# A nanobody against ATP synthase subunit delta, change by change

The target is ATP synthase subunit delta; the chain shown may be one domain of it. Every structure and binding effect described here is a computed prediction, and none has been measured.

Target sequence: MAGARARRYARAVFELATEEGDVDGWVERLATLRDVLTTPDARMVLANPAIAARRRQEAAAALVEDRVGPRGANLARLLVGAGRLDQIEGVIEEYERLADEAAGRVQATAVTAVPLEERDAERLRTELTRRMGRDVRLATSVDPAIVGGLVLRVGDHVIDSSVATRLRQLRRQLAGVEN

Starting nanobody, the first baseline, numbered sequentially: QVQLQESGGGLVMTGGSLRLSCAVSGRFSSLRGMAWFRQAPGKEREFVSGMNLSDGSTYSADSVKDRFTISRDKTKNTVYLQMNSLKPEDTAVYYCAANYSSSIFRIVSADYLRYWGQGTQVTVSS

Computed backbone of the complex, before any changes:
């Protein structure tokens, strides 16, 4: 779950990406920033308070610029300068969510104590699609620690309900989100 | 710096089963999503099944979702594809693929997958 700072960075990047017409390309740039800047070796330099902040920022930009371009290098400087490299995972998660939403795509995850039968999964996916009017894809997961029912994650919303009664109640809750 | 190696392919009769393995070497901790794709002769690679490595949730193509199961062994950095009730239509080269994204929408598209194995042949005979 992305924190408020990560969501703010992700929205700013999404606005830039939309302006450039390259929303999918920025998915790759953000992932490259994470892969390059969060290795143990990179952290020894970029998170080291004994190294001047400007030098850390310049090192981060130099490591990534030929792969992510000047705007990506600027983001690297900002994250390092603010001491917020630990936010990069949250930035990626929220950015991907924004990109999917803009494309009319919604990811949902159903977590149940026992495997959700395919028939029930399809009913849930169909109901979500009908209520939201969007391309919904449903992943499933089993967690025996769940005390009865179903945990449903849709975008940044979490719905925790029993399977039998909550499918009917889910229609009401999604109508509120949709409306 | 991540390498993927598939194994477990082979020849099987219609109705049979196979389990494919994908061993991951290198920086497994940077991966967030893994998927199996397949490519029949003369066709594009197509998505088969995928997993979010963070929460273990899975998503499978409609054509295989009641027959194939993706799973993992966290202790061995290995992902599996259990294929049951095999049909001649399942004949293809099967590829393991991985990415730093766990989004279903990115896992299902070959264009977004950064790391690929060499592939393993599965042949289903009548």

## 1. Y59M and R106K

Q: What happens when Y59M in CDR2 and R106K in CDR3 are made together?

A: This variant is predicted to be deleterious, so the baseline stays as it is. In the baseline, binder Y59 packs against target R137, while binder R106 forms salt bridges with target D24 and D100 and leans on V27. The variant's modelled pose is too uncertain to show what M59 and K106 do instead. Methionine lacks tyrosine's aromatic ring, which may matter beside R137, but the two changes cannot be separated.

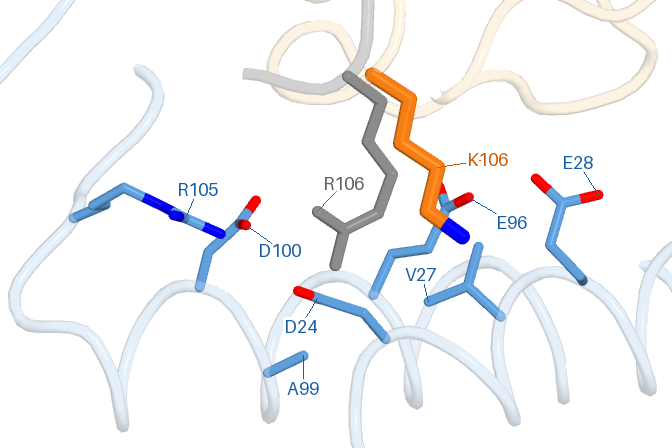
R106K, with the variant laid onto the earlier pose: old side chain in gray, new one in orange, and target residues including D24, V27 and D100 in blue. Each close-up shows one of several predicted models, with close polar atoms joined by dashes; the text counts only contacts that most of the models share.

## 2. S101G and I104L

Q: How does the baseline respond to S101G and I104L, two changes in CDR3?

A: Predicted binding is reduced, and the baseline holds. Binder S101 hydrogen-bonds to target E96. Binder I104 packs against target Q107, R137 and A139, and its backbone hydrogen-bonds to Q107. The model gives no trustworthy pose for the variant, so its new contacts are unknown. Glycine has no side chain to offer E96, which is a likely part of the loss; the share due to leucine is unclear.

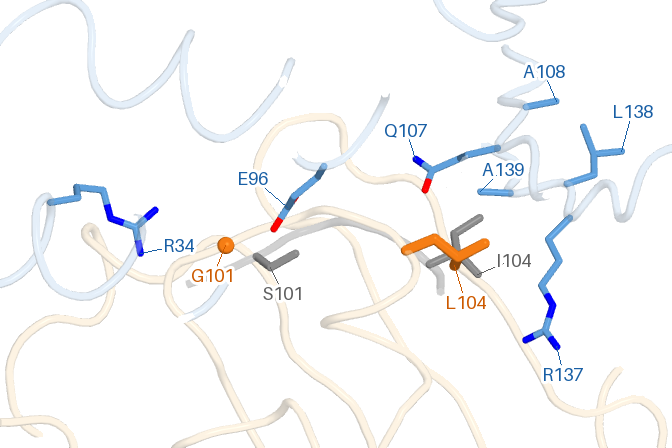
S101G and I104L, with the variant laid onto the earlier pose, near target E96, Q107, R137 and A139.

## 3. S101V, I104L and F105W

Q: What if three neighbors in CDR3 change at once, as S101V, I104L and F105W?

A: The variant is predicted to be neutral, so the baseline is kept. V101 gives up the hydrogen bond to target E96 and packs against I92 and E93 instead. L104 has no steady contact with the target, unlike I104. W105 rests on target Q107, R137 and A139, whereas F105 covers R105, V106, Q107 and R137. The whole binder also sits differently. Gains and losses may cancel, but the contacts don't show which change does what.

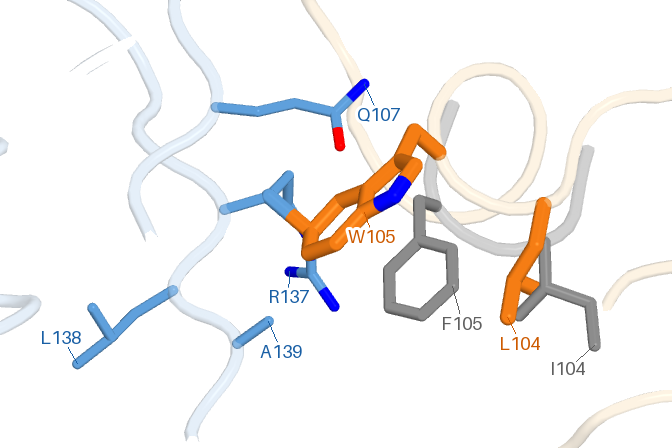
I104L and F105W, with the old binder laid onto the new pose, near target Q107, R137, L138 and A139.

## 4. S54R and S101T

Q: What do S54R in CDR2 and S101T in CDR3 do as a pair?

A: Together they are predicted to boost binding strongly, and both join the baseline. Binder S54 has no steady contact, but R54 packs against target E89 and forms a salt bridge with E93. T101 keeps the hydrogen bond that S101 makes to target E96 and adds packing against V27 and E96. Binder R106 also gains a salt bridge with E96. Arginine's positive charge probably suits this acidic stretch of the target, though the two changes share the credit.

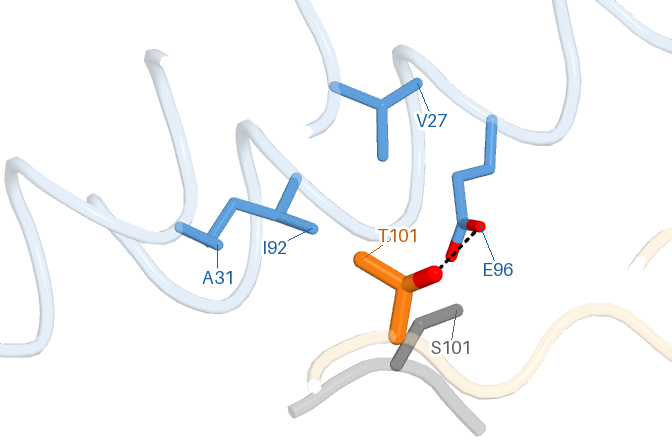
S101T beside target V27, A31, I92 and E96.

## 5. S57T, Y100H and F105W

Q: How does the new baseline take S57T in CDR2 along with Y100H and F105W in CDR3?

A: The variant is expected to hurt, and the baseline is unchanged. T57 merely grazes target T109, A139, T140 and S141, just as S57 does. H100 keeps its backbone hydrogen bond to target R34 but loses Y100's hydrogen bond to E28 and its packing against E28 and A31. W105 trades contact with target Q107 for V136, and its side chain hydrogen-bonds to the backbone of V106. The thinner contact at position 100 may be the cost, but no single change is isolated.

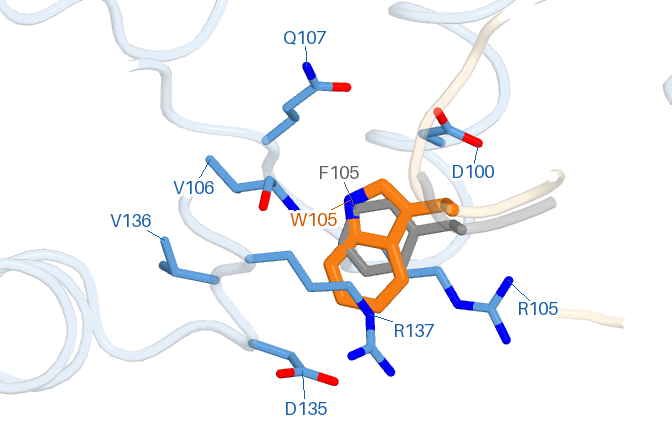
F105W among target residues including R105, V106, Q107, V136 and R137.

## 6. Y100R

Q: What does Y100R in CDR3 do on its own?

A: Predicted binding is about unchanged, so Y100 stays in the baseline. Y100 hydrogen-bonds to target E28 and packs against E28 and A31. R100 forms salt bridges with target E28 and D35, hydrogen-bonds to T32 and to the backbone of E28, and still rests on A31. The pose shifts, however: binder K65 loses its salt bridge with target E122, and binder I104 no longer packs against R137 and A139. The new charge pairing is probably offset by these losses.

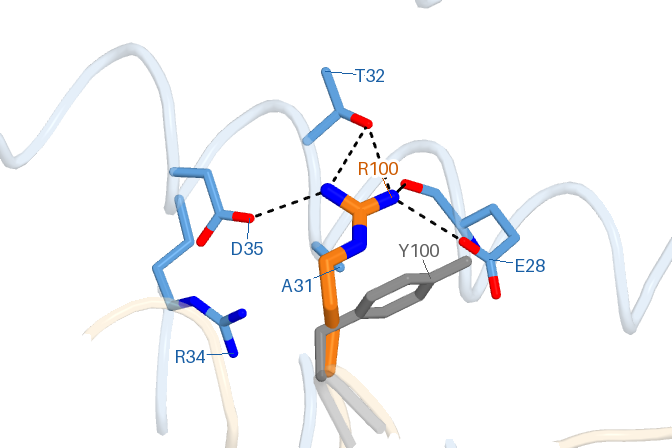
Y100R beside target E28, A31, T32, R34 and D35.

## 7. S30A and F105Y

Q: What follows from S30A in CDR1 combined with F105Y in CDR3?

A: Predicted binding is greatly reduced, and the baseline stands. The backbone of binder S30 hydrogen-bonds to target R34, while binder F105 packs against D100, R105, V106, Q107, D135 and R137. The model doesn't settle on a reliable pose for the variant, so the fate of these contacts is unknown. Tyrosine adds a polar hydroxyl to the ring, which may fit poorly in this packed spot, but S30A could also contribute.

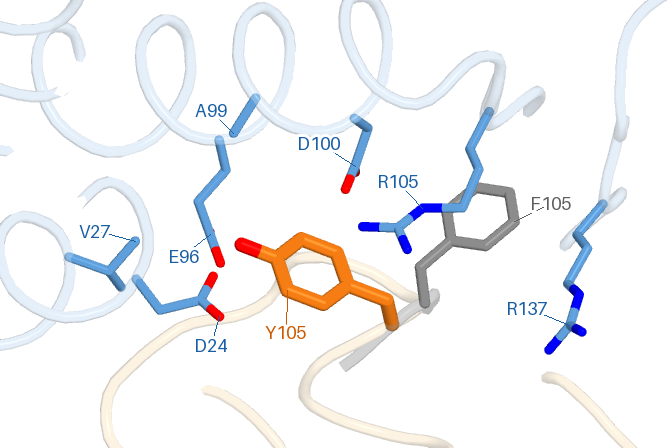
F105Y, with the variant laid onto the earlier pose, near target D100, R105 and R137.

## 8. V108T

Q: What does V108T, a single change in CDR3, do?

A: It is predicted to be beneficial, and T108 enters the baseline. V108 only brushes target R137, whereas T108 hydrogen-bonds to it. Threonine is close to valine in size but carries a hydroxyl, which likely gives this arginine a polar partner at little cost. One contact goes the other way: binder F105 no longer packs against target D135.

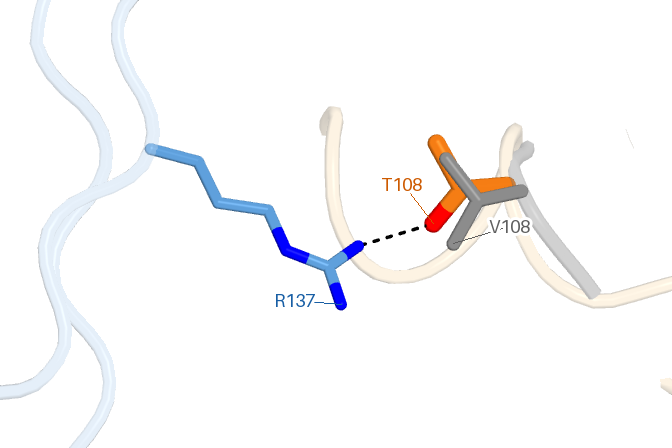
V108T beside target R137.

## 9. S30V and F105A

Q: How does the baseline respond to S30V in CDR1 with F105A in CDR3?

A: This variant is predicted to diminish binding sharply, so neither change is kept. V30 retains the backbone hydrogen bond to target R34 and also packs against A31 and D35. A105 touches only target Q107, where F105 covers D100, R105, V106, Q107 and R137. The binder settles into a different pose. Losing the bulky ring is the likelier cause, given what V30 retains, though the pair isn't separated.

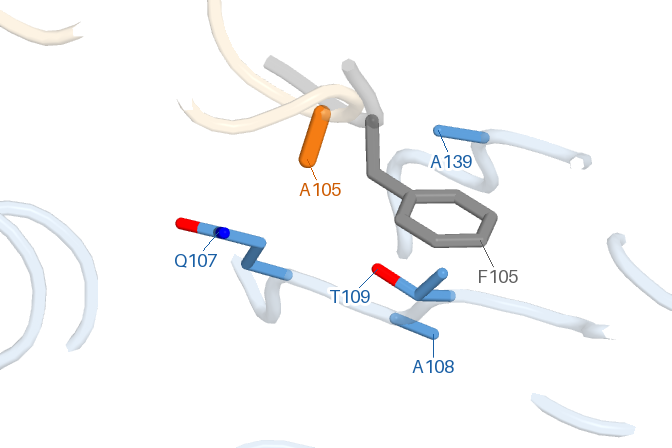
F105A, with the old binder laid onto the new pose, near target Q107, A108, T109 and A139.

## 10. Y59E

Q: What if Y59 in CDR2 becomes an acid, as Y59E?

A: The change is predicted to be strongly deleterious, and Y59 remains. Y59 packs against target R137, while E59 has no steady contact with the target. The pose shifts too: binder T58 loses its backbone-to-backbone hydrogen bond with target T140, and binder K65 loses its packing and salt bridge with E118. Glutamate could in principle pair with R137, but the model shows no such bond. The missing aromatic bulk is a plausible reason.

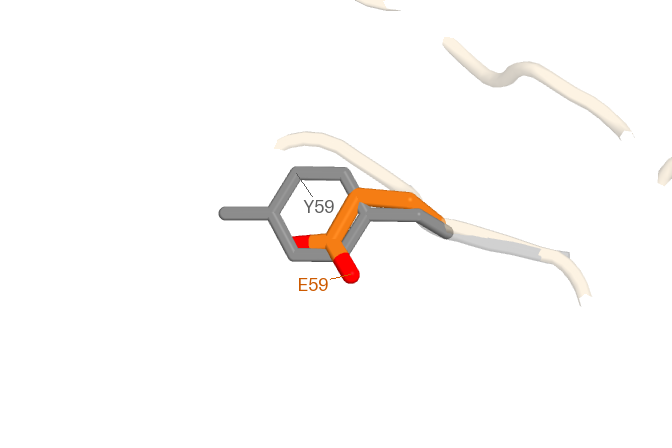
Y59E, with the old binder laid onto the new pose; no target residue is close enough to be drawn.

## 11. D55I, S102R and I104N

Q: What do D55I in CDR2 and S102R and I104N in CDR3 do together?

A: Predicted binding is far weaker, so the baseline carries on. Binder D55 merely skims target T109 and S141, and S102 skims E96. I104 does more, packing against target Q107, R137 and A139 while its backbone hydrogen-bonds to Q107. The variant's pose can't be trusted, leaving its contacts unknown. Asparagine puts a polar group where a greasy side chain packs, which may explain part of the loss, but three changes are mixed here.

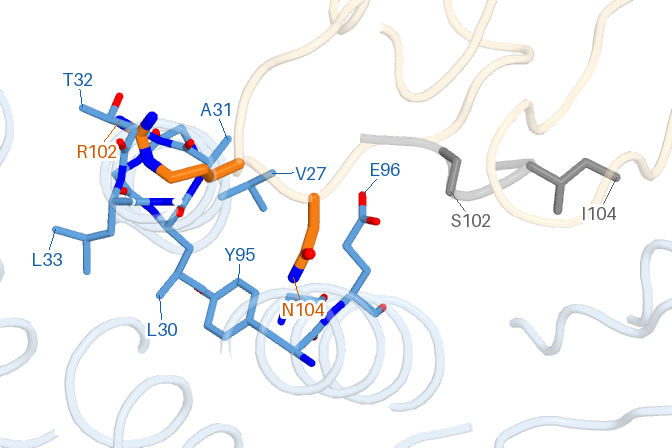
S102R and I104N, with the variant laid onto the earlier pose, near target residues including E28, R34, I92 and E96.

## 12. Y100R, F105W and L113R

Q: How does the baseline take Y100R, F105W and L113R, all in CDR3?

A: The trio is predicted to boost binding strongly, and all three changes join the baseline. R100 forms salt bridges with target E28 and D35 and hydrogen-bonds to T32, where Y100 packs against E28 and A31. W105 gives up target Q107, reaches D135 and V136, and hydrogen-bonds to the backbone of V106. L113 has no steady contact, and R113 only grazes E28. Added positive charge near acids probably helps, yet Y100R alone is predicted to be neutral earlier, so the combination seems to matter.

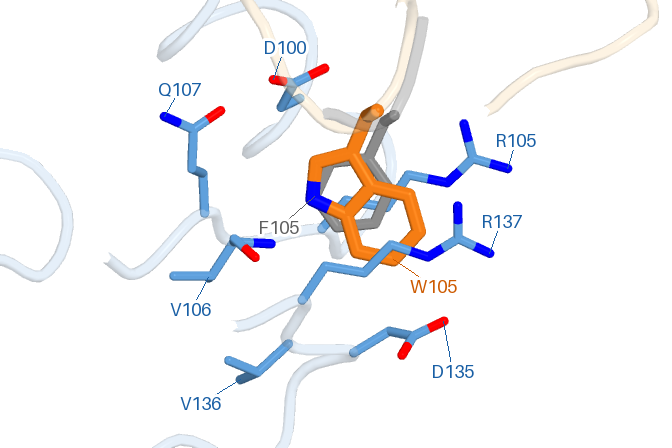
F105W among target residues including D100, R105, V106, D135, V136 and R137.

## 13. R27K and R100I

Q: What happens with R27K in CDR1 and R100I in CDR3?

A: The variant is expected to hurt, so both arginines stay. R27 hydrogen-bonds to the backbone of target D35 and packs against that residue, while K27 just brushes D35 and T39. I100 still rests on target E28 and A31 but loses R100's salt bridges with E28 and D35. Binder R113 gains a salt bridge with E28, evidently not enough to compensate. An uncharged isoleucine can't pair with acids, a likely share of the loss.

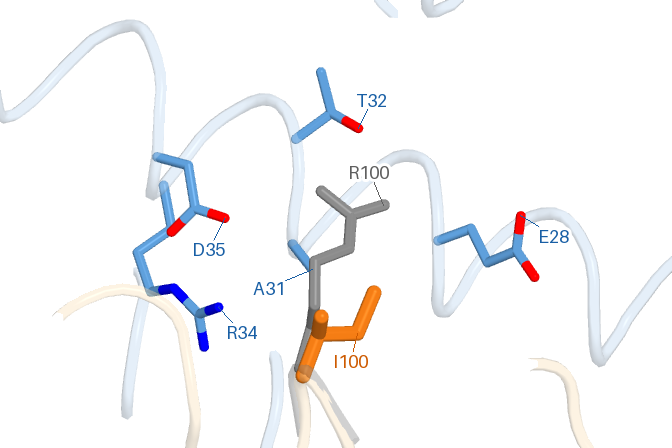
R100I beside target E28, A31, T32, R34 and D35.

## 14. R32L

Q: What does R32L in CDR1 do alone?

A: Predicted binding is reduced, and R32 is retained. R32 forms a salt bridge with target E89 and packs against both E89 and R34, even though R34 carries the same charge. L32 keeps only the contact with R34. Binder R27 gains a salt bridge with target D35, but R100 loses hydrogen bonds to E28 and R34. Pairing with E89 is probably worth more than relief from the like charge.

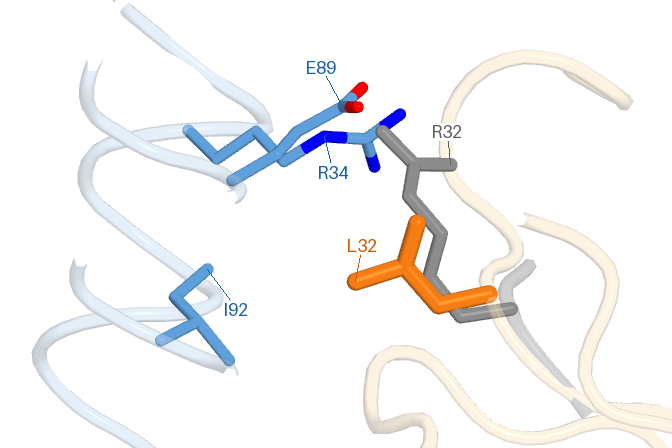
R32L beside target R34, E89 and I92.

## 15. R100Y, T101S and R113Y

Q: How does the baseline respond to R100Y, T101S and R113Y in CDR3?

A: This variant is predicted to be highly deleterious, and the baseline stays. Y100 packs only against target D35, without R100's salt bridges to E28 and D35. S101 keeps the hydrogen bond to target E96 but not T101's packing against V27, I92 and E96. Y113 makes no steady contact, and R113 offers little more than a brush with E28. Lost charge pairing at position 100 is a likely contributor, though not an isolated one.

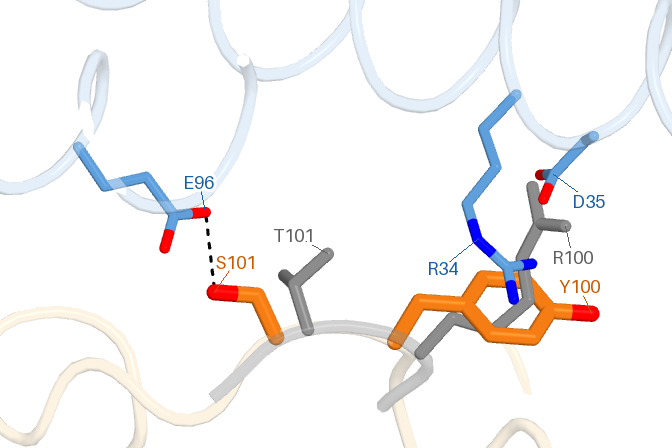
R100Y and T101S, with the old binder laid onto the new pose, near target R34, D35 and E96.

## 16. R54S, R100Y and W105F

Q: What if R54S in CDR2 is combined with R100Y and W105F in CDR3?

A: Predicted binding drops sharply, so none of the three is adopted. S54 loses R54's packing against target E89. Y100 rests on target E28 and A31 but forms no salt bridge with E28 or D35. F105 regains contact with Q107 while losing D135, V136 and the hydrogen bond to the backbone of V106. Removing two positive charges near target acids likely hurts, but the smaller ring may matter as well.

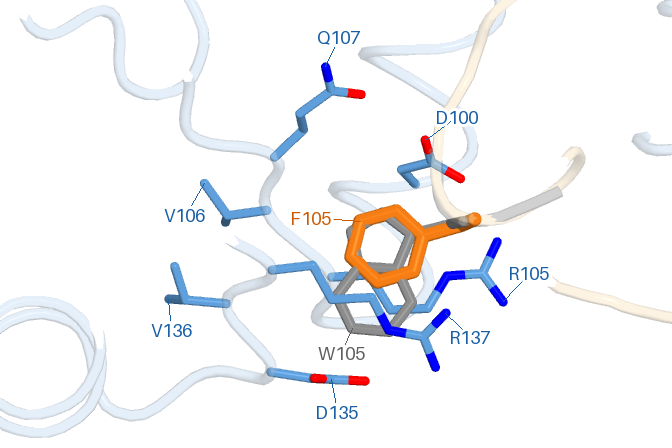
W105F among target residues including R105, V106, Q107, D135, V136 and R137.

## 17. S30A, S57G and T108P

Q: What do S30A in CDR1, S57G in CDR2 and T108P in CDR3 do together?

A: They are predicted to diminish binding greatly, and the baseline is left alone. The backbone of binder S30 hydrogen-bonds to target R34, S57 packs against A139, and T108 hydrogen-bonds to R137. With no dependable pose for the variant, the replacements can't be read. Proline has no hydroxyl to replace threonine's, so the bond to R137 is probably lost, but the other two changes may contribute.

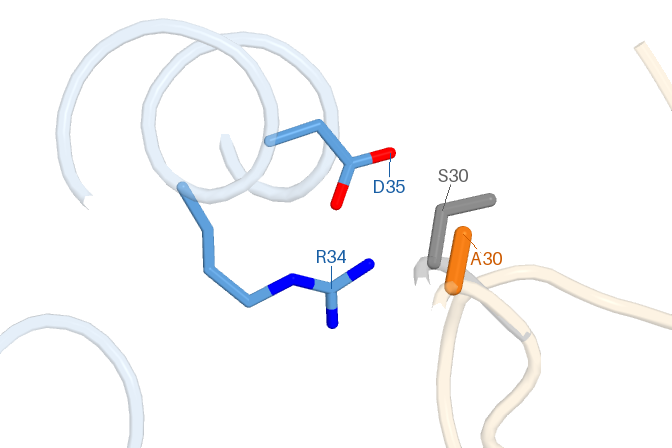
S30A beside target R34 and D35.

## The best design

The best design is the baseline set in trial 12. It carries S54R, Y100R, S101T, F105W, V108T and L113R, and its predicted binding is far stronger than the start's.

Final sequence: QVQLQESGGGLVMTGGSLRLSCAVSGRFSSLRGMAWFRQAPGKEREFVSGMNLRDGSTYSADSVKDRFTISRDKTKNTVYLQMNSLKPEDTAVYYCAANRTSSIWRITSADYRRYWGQGTQVTVSS

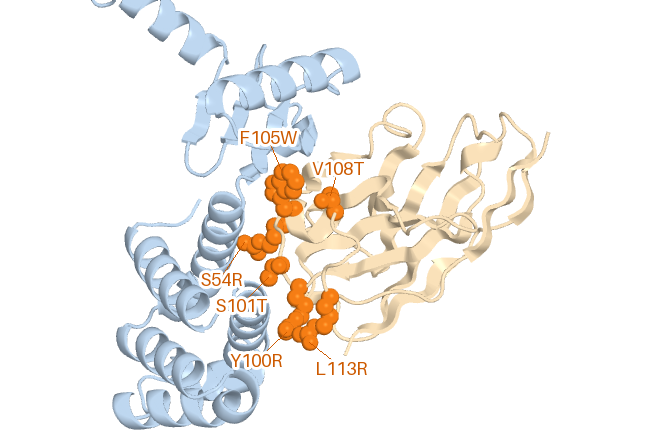
The whole final complex, with the target in pale blue, the binder in pale orange and the side chains that differ from the start as orange spheres.

## What this target wants from a binder

The predictions favor positive side chains facing the target's acidic helices. Binder R32 meets E89, R54 lies near E89 and E93, R100 pairs with E28 and D35, and R106 reaches D24, E96 and D100. Only the loss at R32 is isolated. Arginine at position 100 is neutral alone but part of the best combination, and lysine at 106 was tried only alongside Y59M.

Near the target's strands, the predictions favor bulk. Position 59 wants an aromatic side chain: glutamate alone is predicted to hurt badly. Position 105 seems to want a large, greasy ring, with alanine and tyrosine both in poor variants; tryptophan is in the best design but fares unevenly in other company. Isoleucine at 104 is the safest choice, since no replacement there is predicted to help.

Small polar groups matter too. Threonine at 108 hydrogen-bonds to R137 and is predicted to help by itself. Threonine at 101 combines a hydrogen bond to E96 with packing, though its own effect is not isolated.

What to avoid, then, is an acid at 59, loss of the charge at 32 and, more tentatively, a small side chain at 105 or a polar one at 104. Changes at S30 appear only in poor variants, always with others, so leaving it alone is the cautious choice.